Nanobody replacements against a DUF2829 domain-containing protein

The target is a DUF2829 domain-containing protein, with this sequence: MSLTYEEALEACKNGVNITRPTWPTGQYITWNTDVSEFHPAPSIDFVDQAGDQMSFVPADFDELADDWVEYTA

The starting nanobody, numbered sequentially like the target: QVQLVESGGGLVQAGGSLRLSCAASGRTLSDYILGWFRQAPGKEREFVAVVYPNGGRADYAHSVKGRFTISRDNAKNTVYLQMNSLKPEDTAVYYCAVFPPPGYSGRERYWGQGTQVTVSS

Structure prediction before any mutation:
């Protein structure tokens, strides 16, 4: 149920969208495998409430968190 | 531009308490993640605590959990750190920090000038 950051990344790479209870509803991280000239390798992406998708850049406290959960719309 | 002013540091005996404050000016921080980091001599700056905008939820470093409490007062544009049961290893310069909303938090951050906390044995 609750995951560490490392476990959350692994679940994310297996196709499970992931969030934290501290994040506003509609925000999550997802695994992006759409490689192109502008996206040269798979990445963990952040998706905001508007549906905009960008590379996820965690802070120290995100990496230390153990409350990561599956995102369910 | 955000301007951050820390206060409340000082010298205290082990087992004592201090309350740090950080007042922000130049912009409203109600949507931001607010926090405290610290740096002891010869060590890298380390995470202490953050408080989130929605519901006032917080994250703490393991070393301070149960002893420190972070809180915020959005009306005063201020974040606080209540430090109880202080230990000599808590001795450091404490920095107020402001982070972008969740998901963006690692992209940029703003720092105060720091306030010295010294815990004597």
């Amino acid at each position: 149920m609750s995951l560490t950051y490392e476990e959350a990344l692994e679940a994310c790479k297996n196709g499970v969208n992931i969030t934290r209870p501290t994040w506003p509803t509609g925000q999550y991280i997802t695994w992006n495998t759409d490689v192109s000239e502008f996206h040269p390798a798979p990445s963990i992406d952040f998706v905001d409430q508007a549906g905009d998708q960008m590379s996820f850049v965690p802070a120290d406290f995100d990496e230390l968190a153990d409350d990561w959960v599956e995102y369910t719309a | 531009q955000v301007q951050l002013v820390e206060s409340g540091g000082g010298l205290v005996q082990a087992g004592g308490s201090l309350r740090l404050s950080c007042a922000a000016s130049g912009r409203t921080l109600s949507d931001y993640i607010l926090g405290w980091f610290r740096q002891a001599p010869g060590k890298e700056r380390e995470f202490v605590a953050v408080v989130y905008p929605n519901g006032g939820r917080a994250d703490y470093a393991h070393s301070v959990k149960g002893r420190f409490t972070i809180s915020r007062d959005n009306a005063k544009n201020t974040v606080y750190l209540q430090m109880n049961s202080l230990k000599p290893e808590d001795t450091a310069v404490y920095y107020c920090a402001v982070f972008p909303p969740p998901g963006y938090s690692g992209r940029e951050r703003y720092w105060g000038q720091g306030t010295q906390v010294t815990v004597s044995s």

All structures and binding effects here are computed estimates that would need experimental confirmation.

Is F99V+G103F bad news for binding? Prediction: yes, it's bad news. Both replacements fall in the binder's CDR3, where F99 rests against target F61 and G103 grazes target W23, F46, F56 and V57. The mutant has no reliable modelled placement. Valine may cover F61 less well, or the new ring at 103 may lack room. The starting design remains the parent.

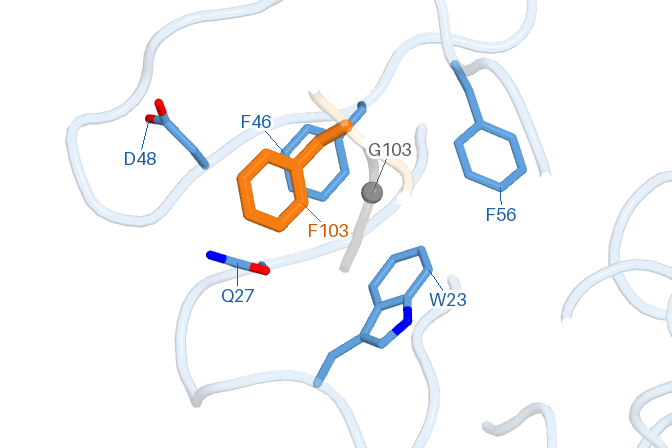
G103F overlaid on the parent's pose near target W23, F46 and F56, with the old side chain gray, the new one orange and target residues blue. In every panel, a dashed line is a polar contact in that particular model; only those that persist from model to model count as bonds in the text.

Should we expect P102M to boost binding? Prediction: no, expect a decline. The parent's P102, in CDR3, lies against target W23 and P24, but with methionine the binding geometry becomes uncertain. Both side chains are nonpolar, so proline's compact ring or its restraint on the backbone may be what counts.

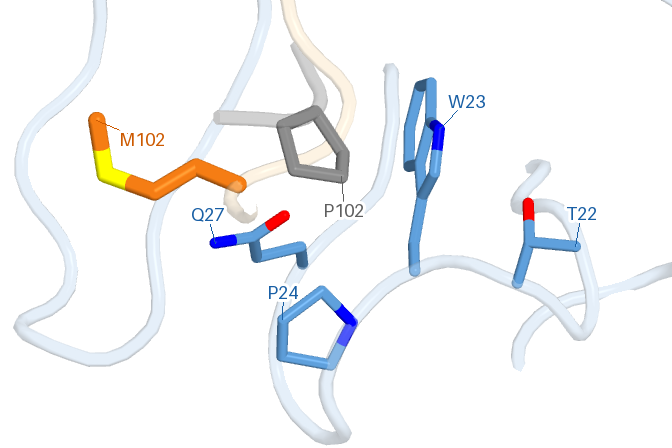
P102M beside target T22, W23, P24 and Q27.

Does the Y52R mutant bind more or less avidly than the parent? Prediction: less avidly. In CDR2, Y52 hydrogen-bonds to target R20 and touches target T22 and F61. No dependable arrangement emerges with arginine, which gives up the aromatic ring and would plausibly bring a positive charge close to that of R20.

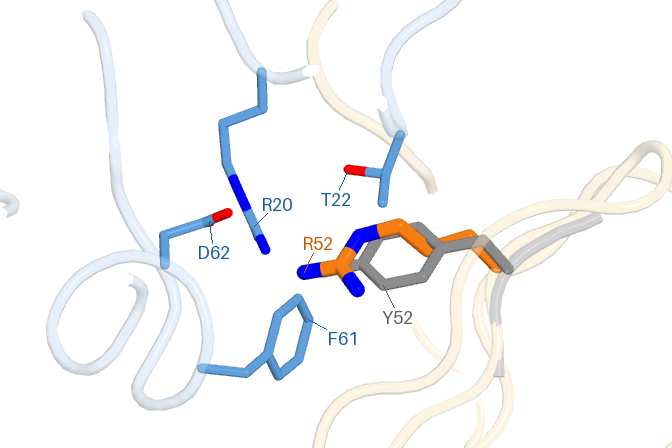
Y52R overlaid on the parent's pose near target R20, T22 and F61.

Is binding better after R107G, or not? Prediction: it's worse. The binder's R107, in CDR3, leans on target V57 and hydrogen-bonds to the backbone of target S55. The mutant's position on the target is unclear. Glycine has no side chain to offer that surface, and it may also loosen the loop.

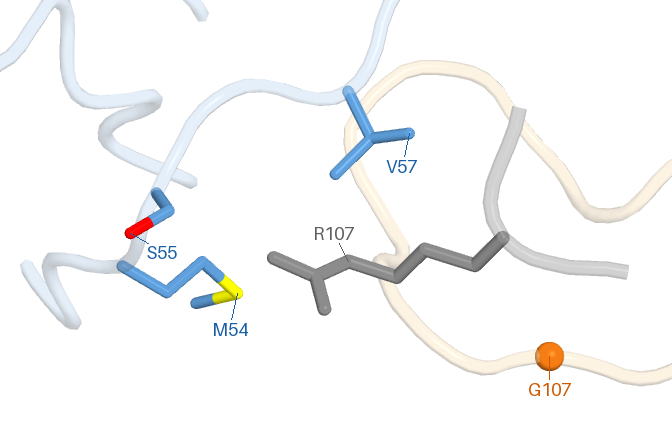
R107G overlaid on the parent's pose near target M54, S55 and V57.

Does G103V spell trouble for binding? Prediction: yes, it does. This time the glycine that skims target W23, F46, F56 and V57 changes alone, and that is enough to leave the complex ill-defined. Those hydrophobic neighbours might seem to invite a valine, but the loop probably needs glycine's small size or backbone freedom.

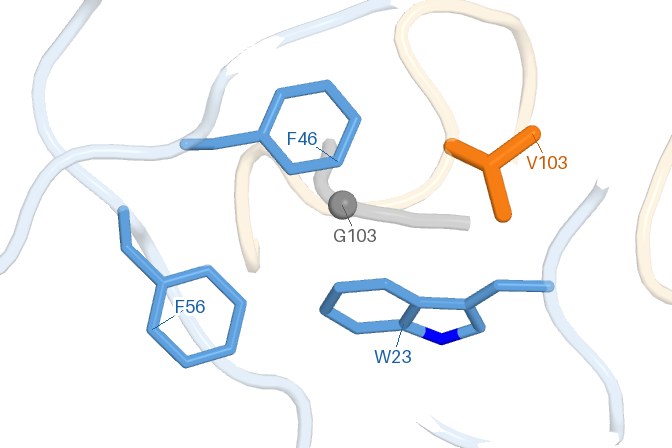
G103V overlaid on the parent's pose near target W23, F46 and F56.

Is a boost likely from Y52N? Prediction: no, a decline is likely, and the mutant finds no convincing fit. Asparagine can form hydrogen bonds, but it is much shorter than tyrosine and probably cannot reach target R20 while also covering target T22 and F61. Since this replacement is neutral, charge repulsion cannot be the whole story at 52.

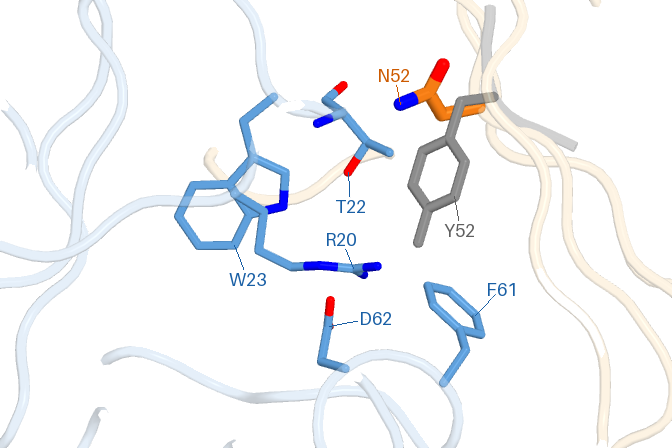
Y52N overlaid on the parent's pose near target R20, T22 and F61.

Will I33Y+G103R hold the target more or less avidly? Prediction: less avidly. The parent's I33, in CDR1, is one of several side chains gathered around target F61. Both replacements add bulk, and the resulting complex is too uncertain to read. Given the valine result, arginine at 103 could be sufficient explanation, so we learn little about tyrosine at 33.

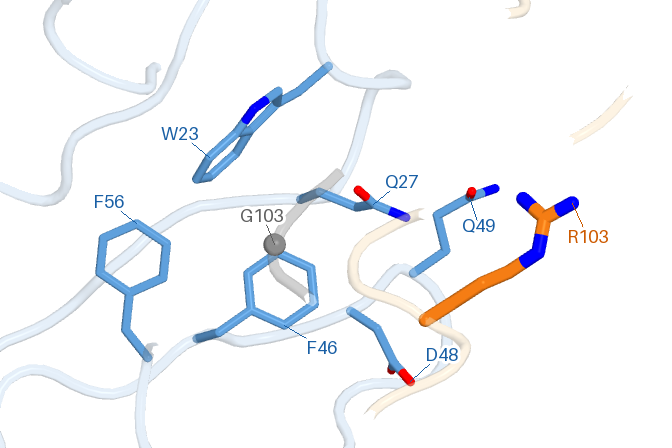
G103R overlaid on the parent's pose near target W23, F46, D48 and F56.

Does binding improve after V50A+R57E+P102I, or not? Prediction: it gets worse. In the parent's CDR2, V50 meets target F61 and R57 lies along target P21 and T22, while P102 in CDR3 touches target W23 and P24. The mutant shrinks the first, reverses the charge of the second and removes the proline ring. It has no trustworthy placement, and no single replacement can be blamed.

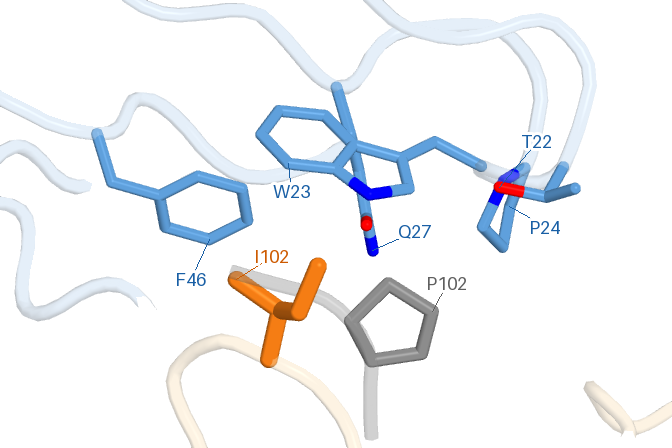
P102I overlaid on the parent's pose near target W23, P24 and Q27.

Would D59G+S105P be bad news for the binder? Prediction: yes, bad news. The binder's D59, in CDR2, forms a salt bridge with target R20, though it also sits near the like-charged target D67. S105, in CDR3, touches target F61. Where the mutant would sit is unresolved. Losing the bridge could be responsible, as could proline's constraint on the loop.

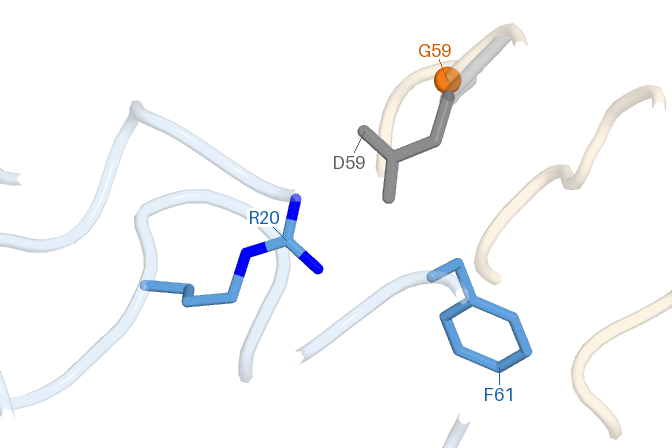
D59G overlaid on the parent's pose near target R20 and F61.

Should we expect a boost from Y52T+G103F+Y104N? Prediction: no, expect a decline. The parent's Y104, in CDR3, covers target F46 and M54 and hydrogen-bonds to target D48. This mutant also disturbs Y52 beside target R20 and crowds position 103, and it yields no credible arrangement. Those two positions are already sensitive alone, so the effect of Y104N stays unknown.

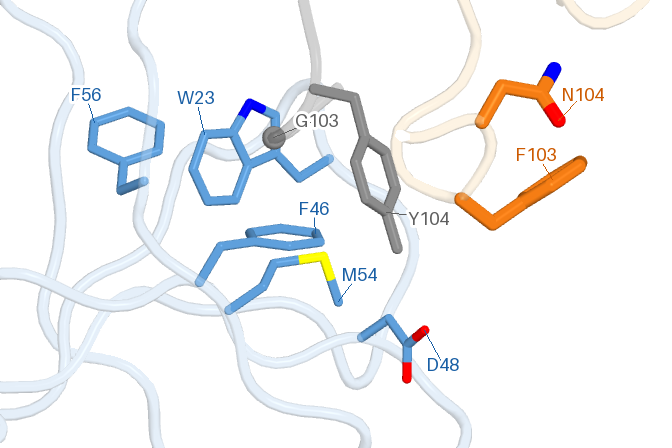
G103F and Y104N overlaid on the parent's pose near target F46, D48, M54 and F56.

Does the R57A mutant bind less or more avidly than the parent? Prediction: more avidly. The binder's arginine lies against target P21 and T22, whereas alanine only brushes T22, so added contact does not explain the gain. Perhaps a long, flexible, positive side chain costs more than it returns on this stretch next to target R20. R57A becomes the parent.

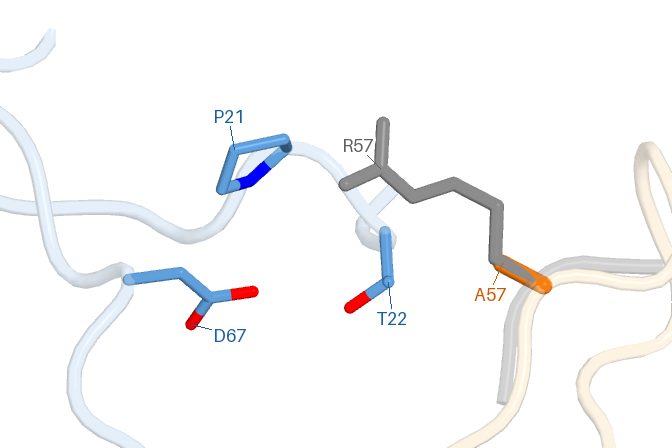
R57A beside target P21, T22 and D67.

Is binding better after R109Q, or not? Prediction: not better, but about the same. The binder's R109, in CDR3, forms a salt bridge with target D60, and glutamine makes no lasting contact in its place. The bridge therefore seems to contribute little, perhaps because water competes well for both charges. The parent keeps its arginine.

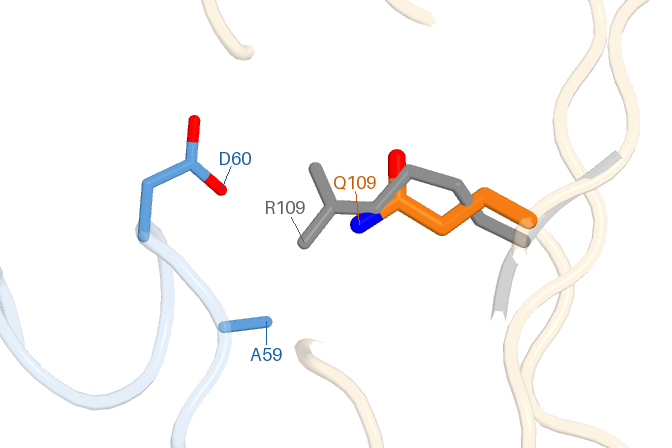
R109Q beside target A59 and D60.

Is I33T+Y52D+R107K bad news for binding? Prediction: yes, very bad news, with a large drop and no clear binding geometry. The parent's I33 and Y52 both touch target F61, and smaller polar replacements would offer it less nonpolar cover, even if aspartate might pair with target R20. Lysine keeps the charge at 107 but may not reproduce arginine's contacts with target M54, S55 and V57. The three effects cannot be separated.

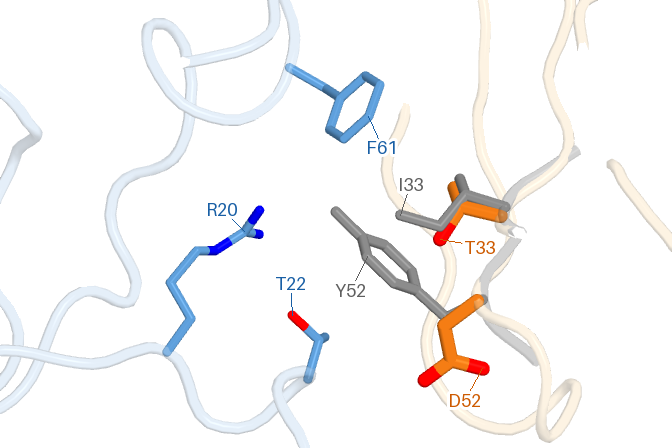
Y52D and I33T overlaid on the parent's pose near target R20, T22 and F61.

Should Y52W+P102A+R109G boost binding? Prediction: no, it should decline, and the modelled placement is unreliable. Tryptophan stays aromatic but lacks tyrosine's hydroxyl for target R20, alanine removes the ring against target W23 and P24, and glycine cannot bridge to target D60. That bridge looks dispensable from R109Q, so suspicion leans toward the other two replacements.

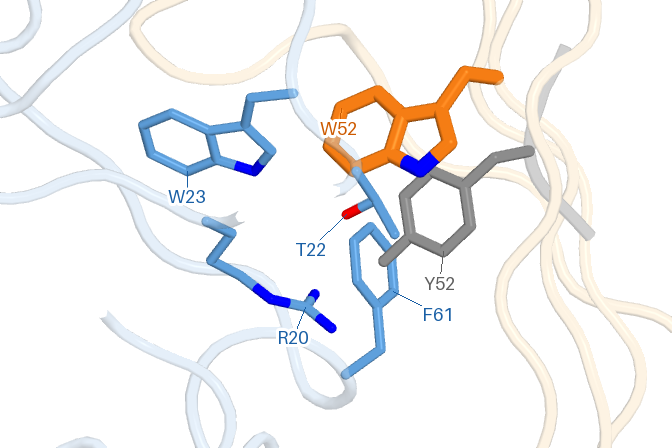
Y52W beside target R20, T22, W23 and F61.

How avidly does G103L bind, compared with the parent? Prediction: less avidly. In this parent, G103 sits lightly against target W23, Q27, F46 and F56. Leucine branches farther from the backbone than valine does, yet it too leaves the complex undefined. That strengthens the inference that this position has no room for a sizeable side chain.

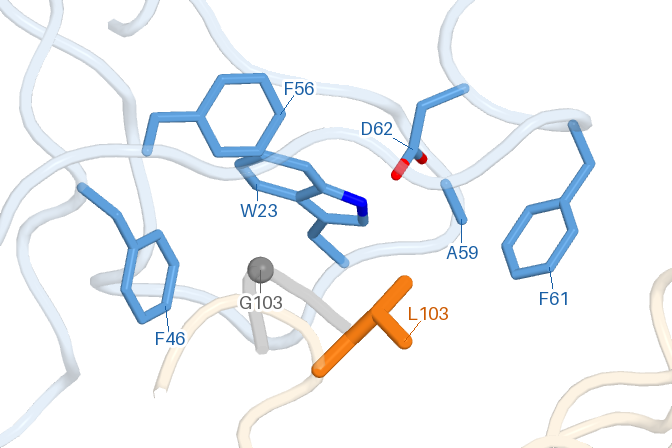
G103L overlaid on the parent's pose near target W23, F46 and F56.

Is binding any better with G106K? Prediction: no, it's worse. The binder's G106, in CDR3, forms a backbone-to-backbone hydrogen bond with target V57, and the lysine mutant has no settled position. Lysine has the same backbone groups, so the likely difficulty is fitting its side chain, or adopting the required bend, where the chains come so close.

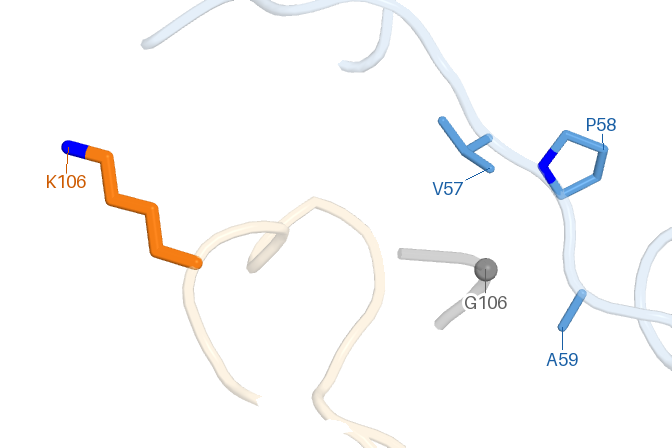
G106K overlaid on the parent's pose near target V57, P58 and A59.

Does G55D+P101G+Y104Q bode ill for binding? Prediction: no, it's very good news. Neither binder position 55 in CDR2 nor 101 in CDR3 keeps steady contact with the target, before or after. Y104 lies against target F46, D48 and M54 and hydrogen-bonds to D48, whereas glutamine keeps the M54 contact and bonds to the backbone of target S55.

The rest of the interface adjusts too. The binder's G103 and S105 gain backbone hydrogen bonds with target V57, and its A57 settles against target T22. Meanwhile Y52 leaves target F61, P102 leaves target P24, and R107 loses its bond to target S55. A more flexible CDR3 may be nestling closer to V57, though no one replacement can take the credit. This mutant becomes the parent.

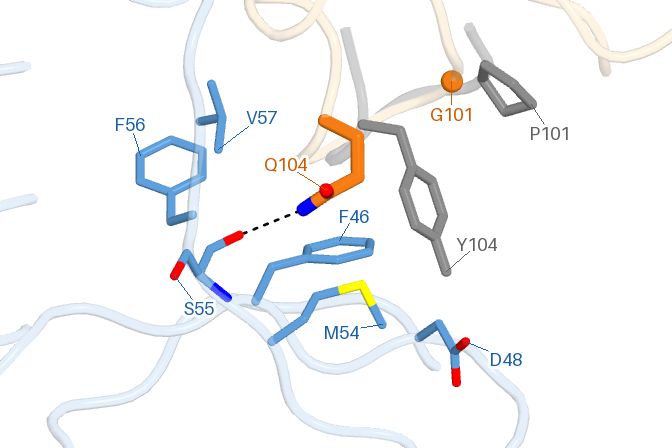
Y104Q and P101G with target F46, D48, M54, S55 and V57.

Can we expect N54G+E108Y to boost binding? Prediction: yes, a boost is likely. The binder's N54, in CDR2, gives up a contact with target P24, and position 108 in CDR3 has no persistent target contact with either side chain. Elsewhere, Y52 gains contact with target W23. An indirect adjustment of the loops is plausible, but the contacts don't reveal which replacement helps. Both pass into the new parent.

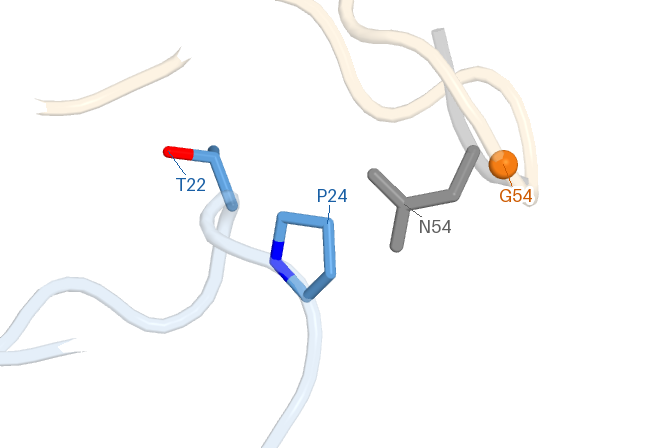
N54G beside target T22 and P24.

Does the P53G+S105A mutant bind less or more avidly than the parent? Prediction: about equally avidly. In CDR2, glycine at 53 loses only a glancing contact with target P24. Alanine at 105 preserves both serine's backbone bond to target V57 and its contact with target F61, suggesting that the hydroxyl matters little. The parent stays as it is.

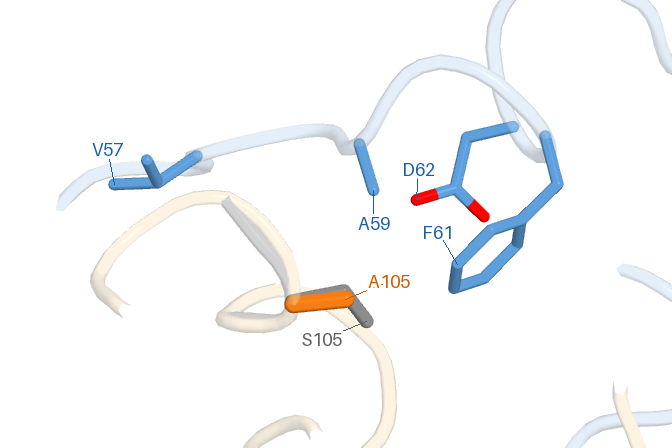
S105A beside target V57, A59, F61 and D62.

The best design overall carries N54G+G55D+R57A+P101G+Y104Q+E108Y. It is predicted to bind far better than the starting nanobody, although its modelled interface is only moderately confident.

Its sequence is: QVQLVESGGGLVQAGGSLRLSCAASGRTLSDYILGWFRQAPGKEREFVAVVYPGDGAADYAHSVKGRFTISRDNAKNTVYLQMNSLKPEDTAVYYCAVFPGPGQSGRYRYWGQGTQVTVSS

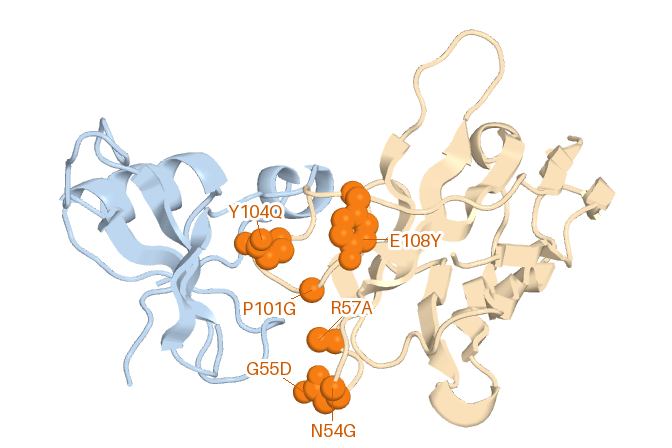
The final complex, with the target pale blue, the binder pale orange and side chains that differ from the start as orange spheres.

The predictions favor a binder that surrounds target F61 with nonpolar side chains, here I33, F47, V50 and F99, helped by a small residue at 105. They also favor a CDR3 whose backbone hydrogen-bonds to target V57 through G103, S105 and G106, with arginine at 107 alongside and proline at 102 against target W23. Glutamine at 104 serves target M54 and S55, though it is only tested with other replacements.

Around target R20 and T22, the preferred design has tyrosine at 52, a salt-bridging aspartate at 59 and a small alanine at 57. Near target D60, the binder's F37 supplies packing, while the charge at 109 appears optional. The changes to avoid are adding bulk at 103 or 106, replacing Y52 or P102, and stripping the side chain from 107. In these models, a close fit of the loops seems to count for more than larger side chains.